# Side-chain recognition in a minibinder against the protease Prp

The target is the ribosomal processing cysteine protease Prp from Acholeplasmataceae: MIKYSIKKHNDQIQEIKVTGHADYSESGSDIVCASVSTAIILTVNGIEFLGSIKNIEVDLKEGYFNLIVKENDKIVEGLLKNLEYTFEQLKTDYKKYIKNQKKEG

The starting minibinder has 94 residues: SRAAVLEVKDELAREVKKREKEVVKSFKAKGKDDIAEKVKKIAKSGLKALKEIVKAYLENKDSSEEIAEPWMLILRSIFRAIMRQLDMVVEVQN

Computed backbone of the complex, before any changes:
Amino acid sequence: MIKYSIKKHNDQIQEIKVTGHADYSESGSDIVCASVSTAIILTVNGIEFLGSIKNIEVDLKEGYFNLIVKENDKIVEGLLKNLEYTFEQLKTDYKKYIKNQKKEG
Amino acid sequence: SRAAVLEVKDELAREVKKREKEVVKSFKAKGKDDIAEKVKKIAKSGLKALKEIVKAYLENKDSSEEIAEPWMLILRSIFRAIMRQLDMVVEVQN
């Protein structure tokens, strides 16, 4: 199971955490891992290419992703909200495999 | 089918390239060539993302015709994320 949580302050994303194992299935359910991984990498790459990587901290390793916002800007806010939207769409399609663990504050 | 997954990926890749060209042309017309180059990098990353989904599909041992439809839905979800990134560059950098 892929678990994600999003911490917000005044409707601004401050932290995104994703946990789950790439080895949780060797087949069929890797579709979920592949889609989540791809969305994360796409988002981090976009932040880097647009010059806002200095405003975030990223920890990415097997079965674990954590992104902390150090300084809000429109690029970081927009791309992280896009990632949140993407996770919600994937969760709707794969409700048995993706879970949102955190209420928004 | 595998052919349908590849056809969807090719269609979505063409749409990404089309949007990239429109956005690049717009920023170059405004003399913002540095931003236009960033747009090209974003589009390249998006195209790679679509290819990685297809690669995962083709390498999956259970990739039968019965499961091709979920992979096409994922391709479309990732495509929408790419297009929203390109649109946001226009909104923020314009």

The site is largely helical. Binder helix 2 runs from target Phe49 and Leu50, past Asn45, to Thr38 and Ala34. Binder helix 3 returns from target Ile31 and Tyr94, across Leu42, to Asn82, Leu79 and Gly78. All structures and binding effects described here are predicted by computation, and none is measured.

## 1. M88D

Binder Met88, in helix 3, rests against target Gly78 and Leu79. With M88D, the design scores below the start, which remains the running best. The complex cannot be modelled reliably, but a plausible cost is placing a charged carboxylate on a nonpolar patch.

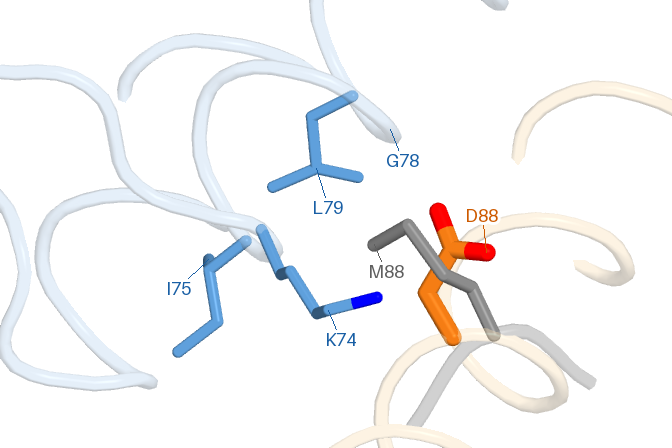
M88D near target Lys74, Ile75, Gly78 and Leu79, with the old side chain gray, the new one orange and target residues blue. Each close-up shows one of several predicted models, with close polar atoms joined by dashes; the text goes by what most predictions agree on, which may be fewer bonds.

## 2. P70M and S77I

Binder Pro70 makes a backbone hydrogen bond to target Tyr94, while binder Ser77 only grazes target Leu90 and Asp93. Together, P70M and S77I score far above the start, and both are carried forward in the new running best.

Met70 keeps the hydrogen bond and packs against target Ile31 and Tyr94, and Ile77 meets target Leu90. Greater nonpolar burial probably explains the gain, though neither change is tested alone.

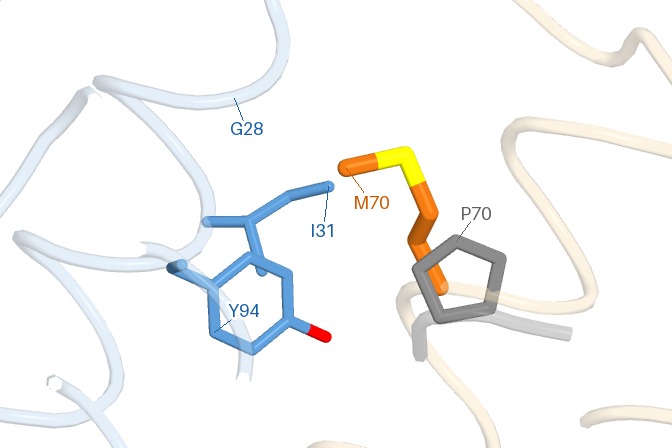
P70M with target Gly28, Ile31 and Tyr94.

## 3. M88I

M88I puts a branched side chain where methionine touches target Gly78 and Leu79. The predicted effect is neutral, and Met88 stays. Isoleucine retains both contacts and adds target Asn82, suggesting that another hydrophobic residue of similar size serves equally well.

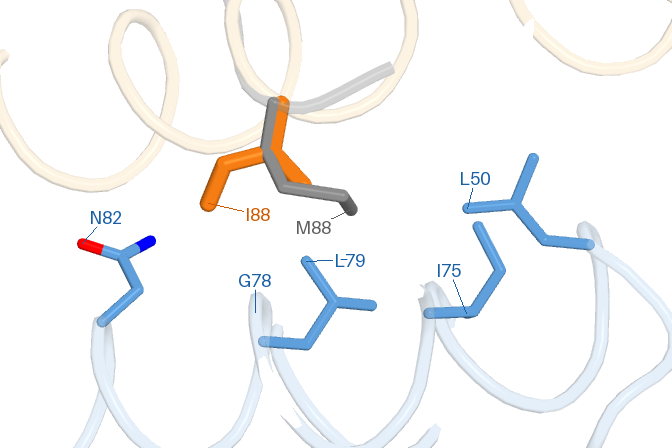
M88I with target Leu50, Ile75, Gly78, Leu79 and Asn82.

## 4. L73S

Binder Leu73, in helix 3, lies against target Asp93 and Tyr94. The L73S design scores about level with the running best and is not adopted. Serine forms a hydrogen bond to target Tyr94, which may compensate for the lost packing.

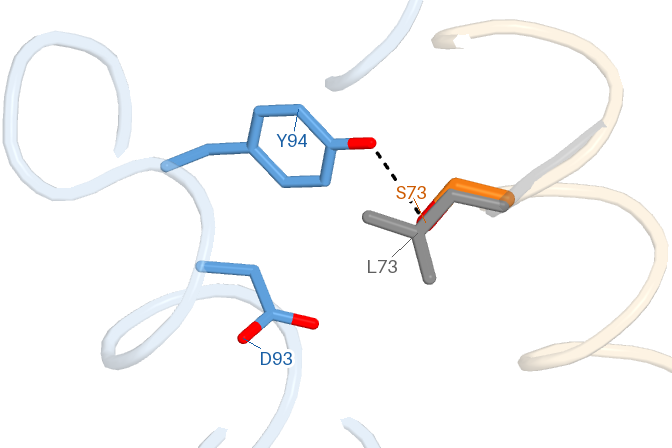
L73S beside target Asp93 and Tyr94.

## 5. N60E and M88I

N60E changes a binder loop residue that brushes target Asp30, and M88I again replaces the methionine on target Gly78 and Leu79. The pair scores below the running best.

Ile88 keeps those contacts, while Glu60 finds no lasting partner. Since M88I alone is neutral, N60E is the likelier cause, perhaps through repulsion from target Asp30 or an altered loop shape.

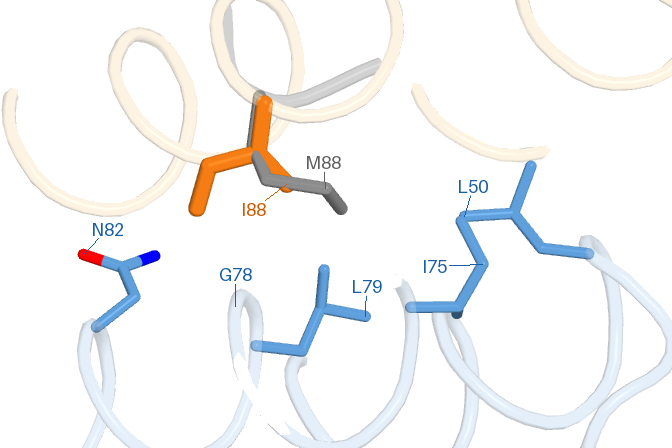
M88I, one of the paired changes, with target Leu50, Ile75, Gly78, Leu79 and Asn82.

## 6. I42P

In helix 2, binder Ile42 packs against target Phe49 and Leu50. The predicted effect of I42P is strongly negative. Proline keeps only the Phe49 contact, and nearby binder Lys38 and Ser45 lose their links to target Leu50 and Asn45, respectively. Lacking a backbone amide hydrogen, proline probably distorts this stretch of helix.

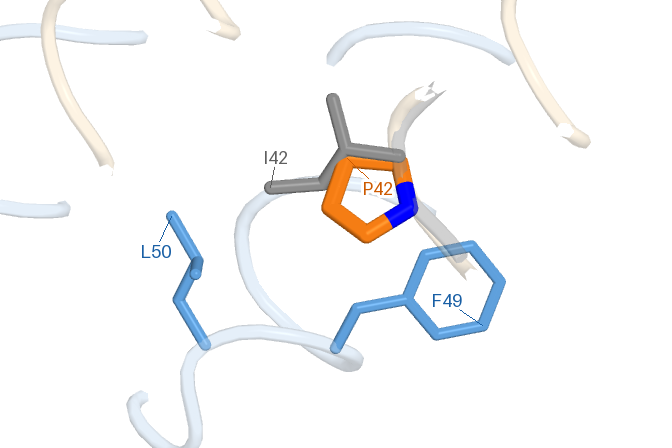
I42P with target Phe49 and Leu50.

## 7. G46Y

Binder Gly46, a turn further along, has only slight contact with target Leu42. G46Y scores far below the running best. The tyrosine does pack against Leu42, but binder Ser45 loses its hydrogen bond to target Asn45, and binder Ile53 leaves target Ala34. The ring seems to wedge helix 2 away from the surface.

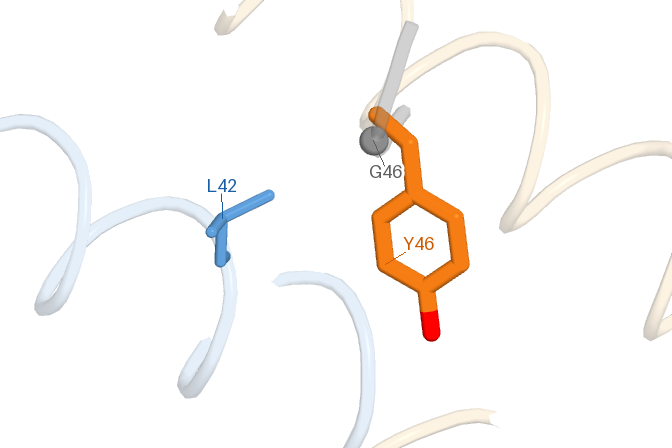
G46Y beside target Leu42.

## 8. K41Q and S45V

Binder Lys41 lies on target Phe49, and binder Ser45 hydrogen-bonds to target Asn45. Combining K41Q with S45V has a large negative predicted effect.

Gln41 still touches Phe49, and Val45 packs against both target residues, but its side chain cannot hydrogen-bond. Losing that polar pairing is a likely cause, although the removal of lysine's charge may also contribute.

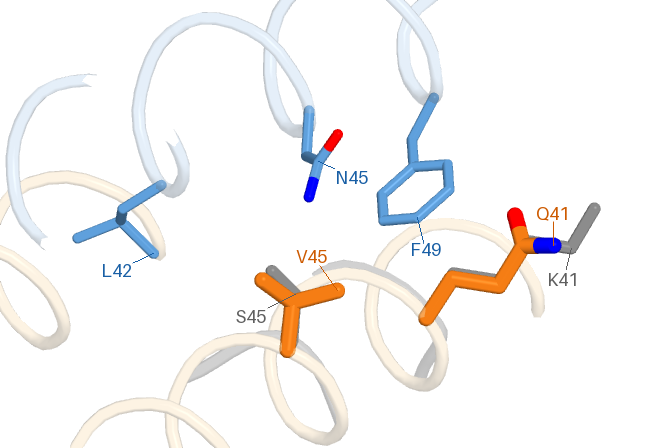
S45V and K41Q with target Leu42, Asn45 and Phe49.

## 9. G46I and W71Y

G46I replaces the glycine that skims target Leu42, and W71Y replaces a helix 3 tryptophan resting on target Ile31 and Ala34. This design scores far below the running best. No dependable model of the complex emerges. Crowding at binder position 46 would agree with G46Y, but the two changes cannot be separated here.

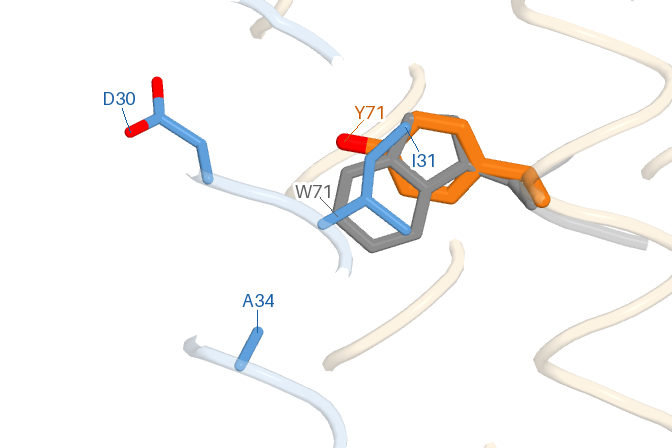
W71Y with target Asp30, Ile31 and Ala34.

## 10. N60S

Binder Asn60 sits at the rim, just reaching target Asp30. For N60S, the predicted effect is negative. Serine makes no persistent target contact, and so small a difference explains little. Because serine is uncharged, repulsion cannot account for both variants at this position; asparagine may instead support the loop's shape.

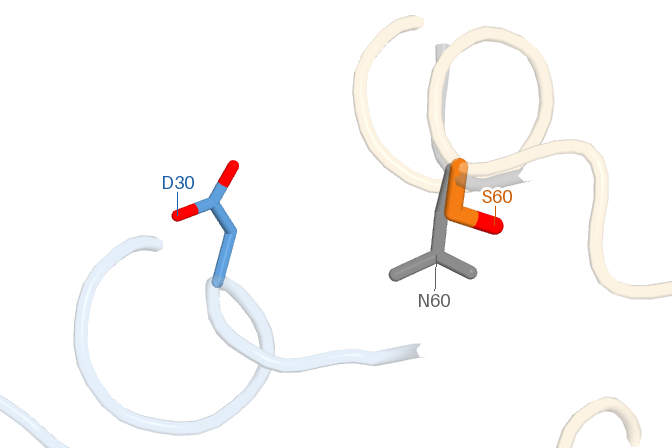
N60S near target Asp30.

## 11. K38G

In the running best, binder Lys38 of helix 2 leans on target Leu50. K38G scores below that design. Glycine makes only a glancing contact with target Phe49. Lysine's methylene chain probably helps cover this hydrophobic patch, and glycine may also loosen the helix.

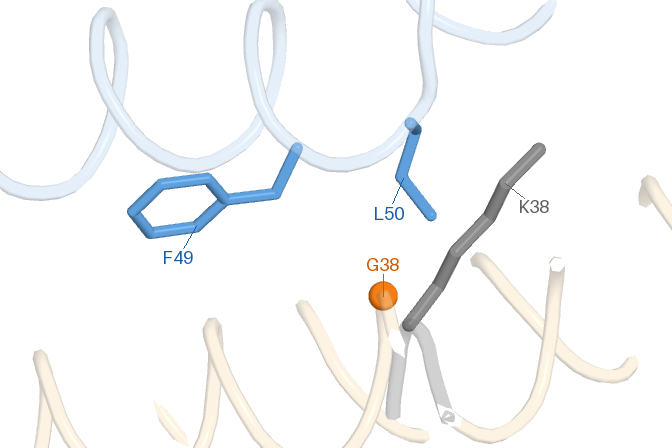
K38G with target Phe49 and Leu50.

## 12. A81Y

Binder Ala81, in helix 3, makes a backbone hydrogen bond to target Asn82. With A81Y, the design scores far below the running best.

Tyrosine keeps that bond, packs against target Leu42, Thr43 and Asn82, and hydrogen-bonds to Thr43. Meanwhile binder Ser45, Ile53 and Ile82 all lose contacts. The likely reading is that the ring makes room for itself by displacing the surrounding interface.

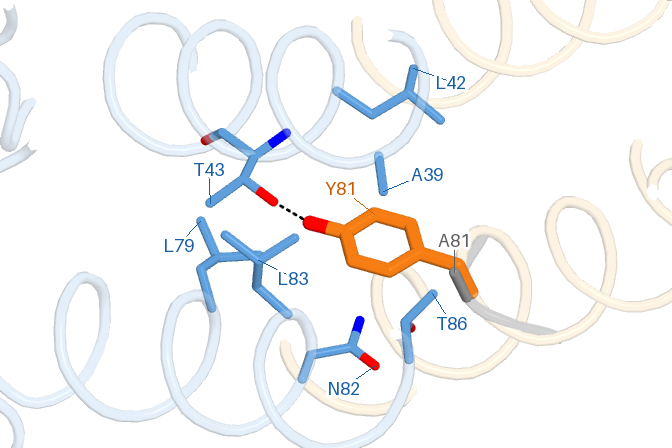
A81Y among target Ala39, Leu42, Thr43, Leu79, Asn82, Leu83 and Thr86.

## 13. L73A

L73A shortens the leucine lying against target Asp93 and Tyr94. Its predicted effect is negative. Alanine scarcely reaches Tyr94, and binder Ile78 loses contact with target Ser35. Read alongside L73S, this suggests that the position needs either packing or a hydrogen bond, and alanine supplies neither.

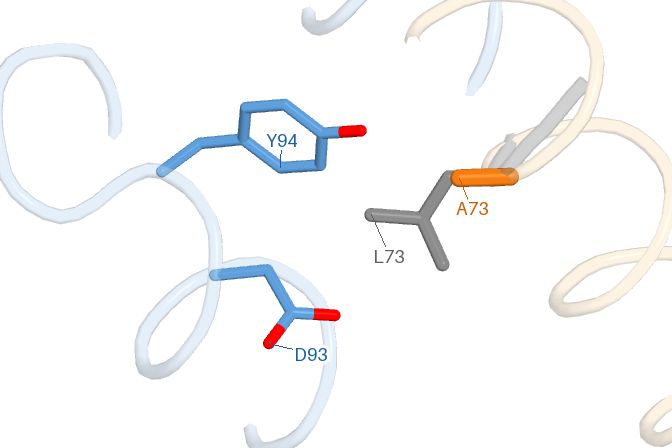
L73A beside target Asp93 and Tyr94.

## 14. M88T and V89F

Binder Met88 covers target Gly78 and Leu79, and its neighbor Val89 touches target Leu50. M88T with V89F scores far below the running best.

Both new residues keep these contacts, and Thr88 adds a hydrogen bond to target Asn82. Elsewhere, binder Ser45 loses its hydrogen bond, and Ile53 and Ile78 each lose a target contact. The larger ring, the shorter threonine or both may shift how the helices sit.

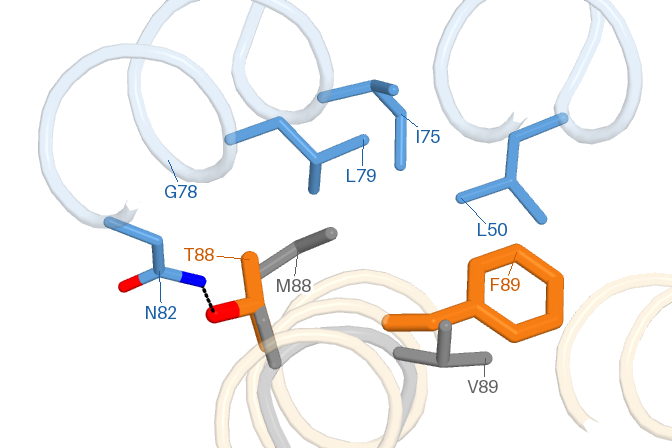
M88T and V89F with target Leu50, Ile75, Gly78, Leu79 and Asn82.

## 15. A81T

A81T modestly enlarges the alanine whose backbone bonds to target Asn82. The predicted effect is negative. Threonine keeps that bond and adds one to target Thr86, but binder Ser45, Trp71 and Ile78 each lose an interaction. As with tyrosine, space appears to be limiting, and the smaller addition costs less.

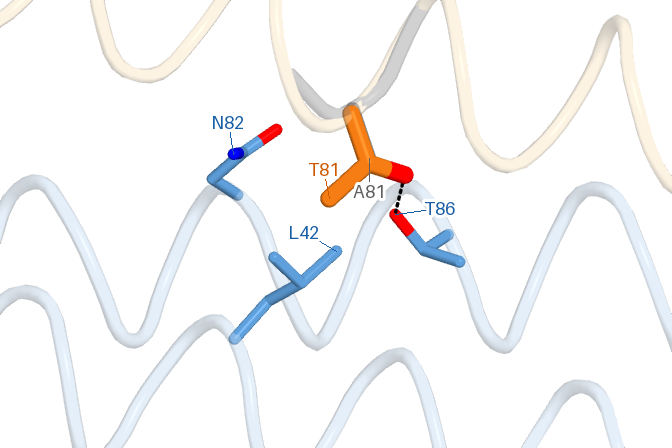
A81T with target Leu42, Asn82 and Thr86.

## 16. W71A

W71A removes the indole ring that rests on target Ile31 and Ala34. The design scores far above the running best and replaces it.

Ala71 hardly touches Ile31, and binder Ile78 leaves target Thr38. Helix 2, however, gains contacts: binder Glu52, Ile53 and Ala56 now meet target Thr38, Ser35 and Ile31, respectively. The tryptophan probably acts as a spacer, and removing it lets the neighboring helix settle onto the target.

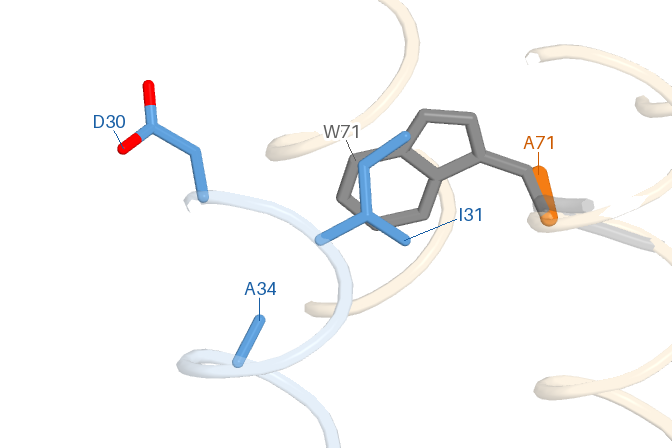
W71A with target Asp30, Ile31 and Ala34.

## 17. A49S

Binder Ala49, in helix 2, lightly touches target Thr38. A49S scores about the same as the running best, so alanine stays. Serine only brushes target Thr38 and Leu42; its hydroxyl apparently fits without adding anything useful.

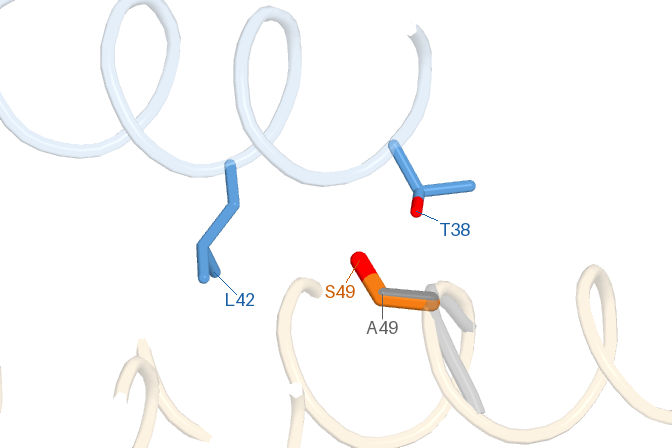
A49S near target Thr38 and Leu42.

## The final design and what Prp wants from a binder

The best overall is design 16, which carries P70M, S77I and W71A and scores far above the start: SRAAVLEVKDELAREVKKREKEVVKSFKAKGKDDIAEKVKKIAKSGLKALKEIVKAYLENKDSSEEIAEMAMLILRIIFRAIMRQLDMVVEVQN

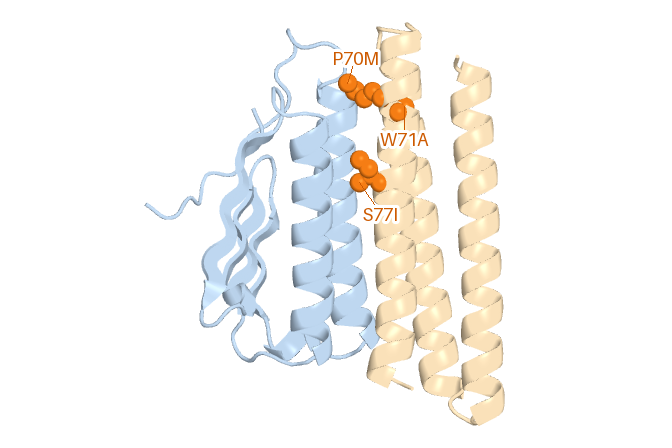
The final complex, with the target pale blue, the binder pale orange and side chains that differ from the start as orange spheres.

The final interface is modelled with confidence. Along binder helix 3, the predictions favor Met70 and Ile77 as a hydrophobic pair, the first against target Ile31 and Tyr94 and the second against target Leu90. Binder position 88 accepts methionine or isoleucine over target Leu79, and position 73 accepts leucine or a hydrogen-bonding serine. Binder Ile74, Ile78, Ile82, Arg84 and Gln85 also line the interface, but are not varied.

Along helix 2, the predictions favor binder Lys38 and Ile42 over target Phe49 and Leu50. They also support keeping binder Lys41 and Ser45, whose hydroxyl pairs with target Asn45, and Asn60 in the following loop.

Small residues are favored at binder positions 46, 71 and 81: glycine at the first and alanine at the others. The predictions argue against bulk at these positions, proline at 42, glycine at 38, alanine at 73 and aspartate at 88. On this surface, a new contact appears worthwhile only if both helices remain seated.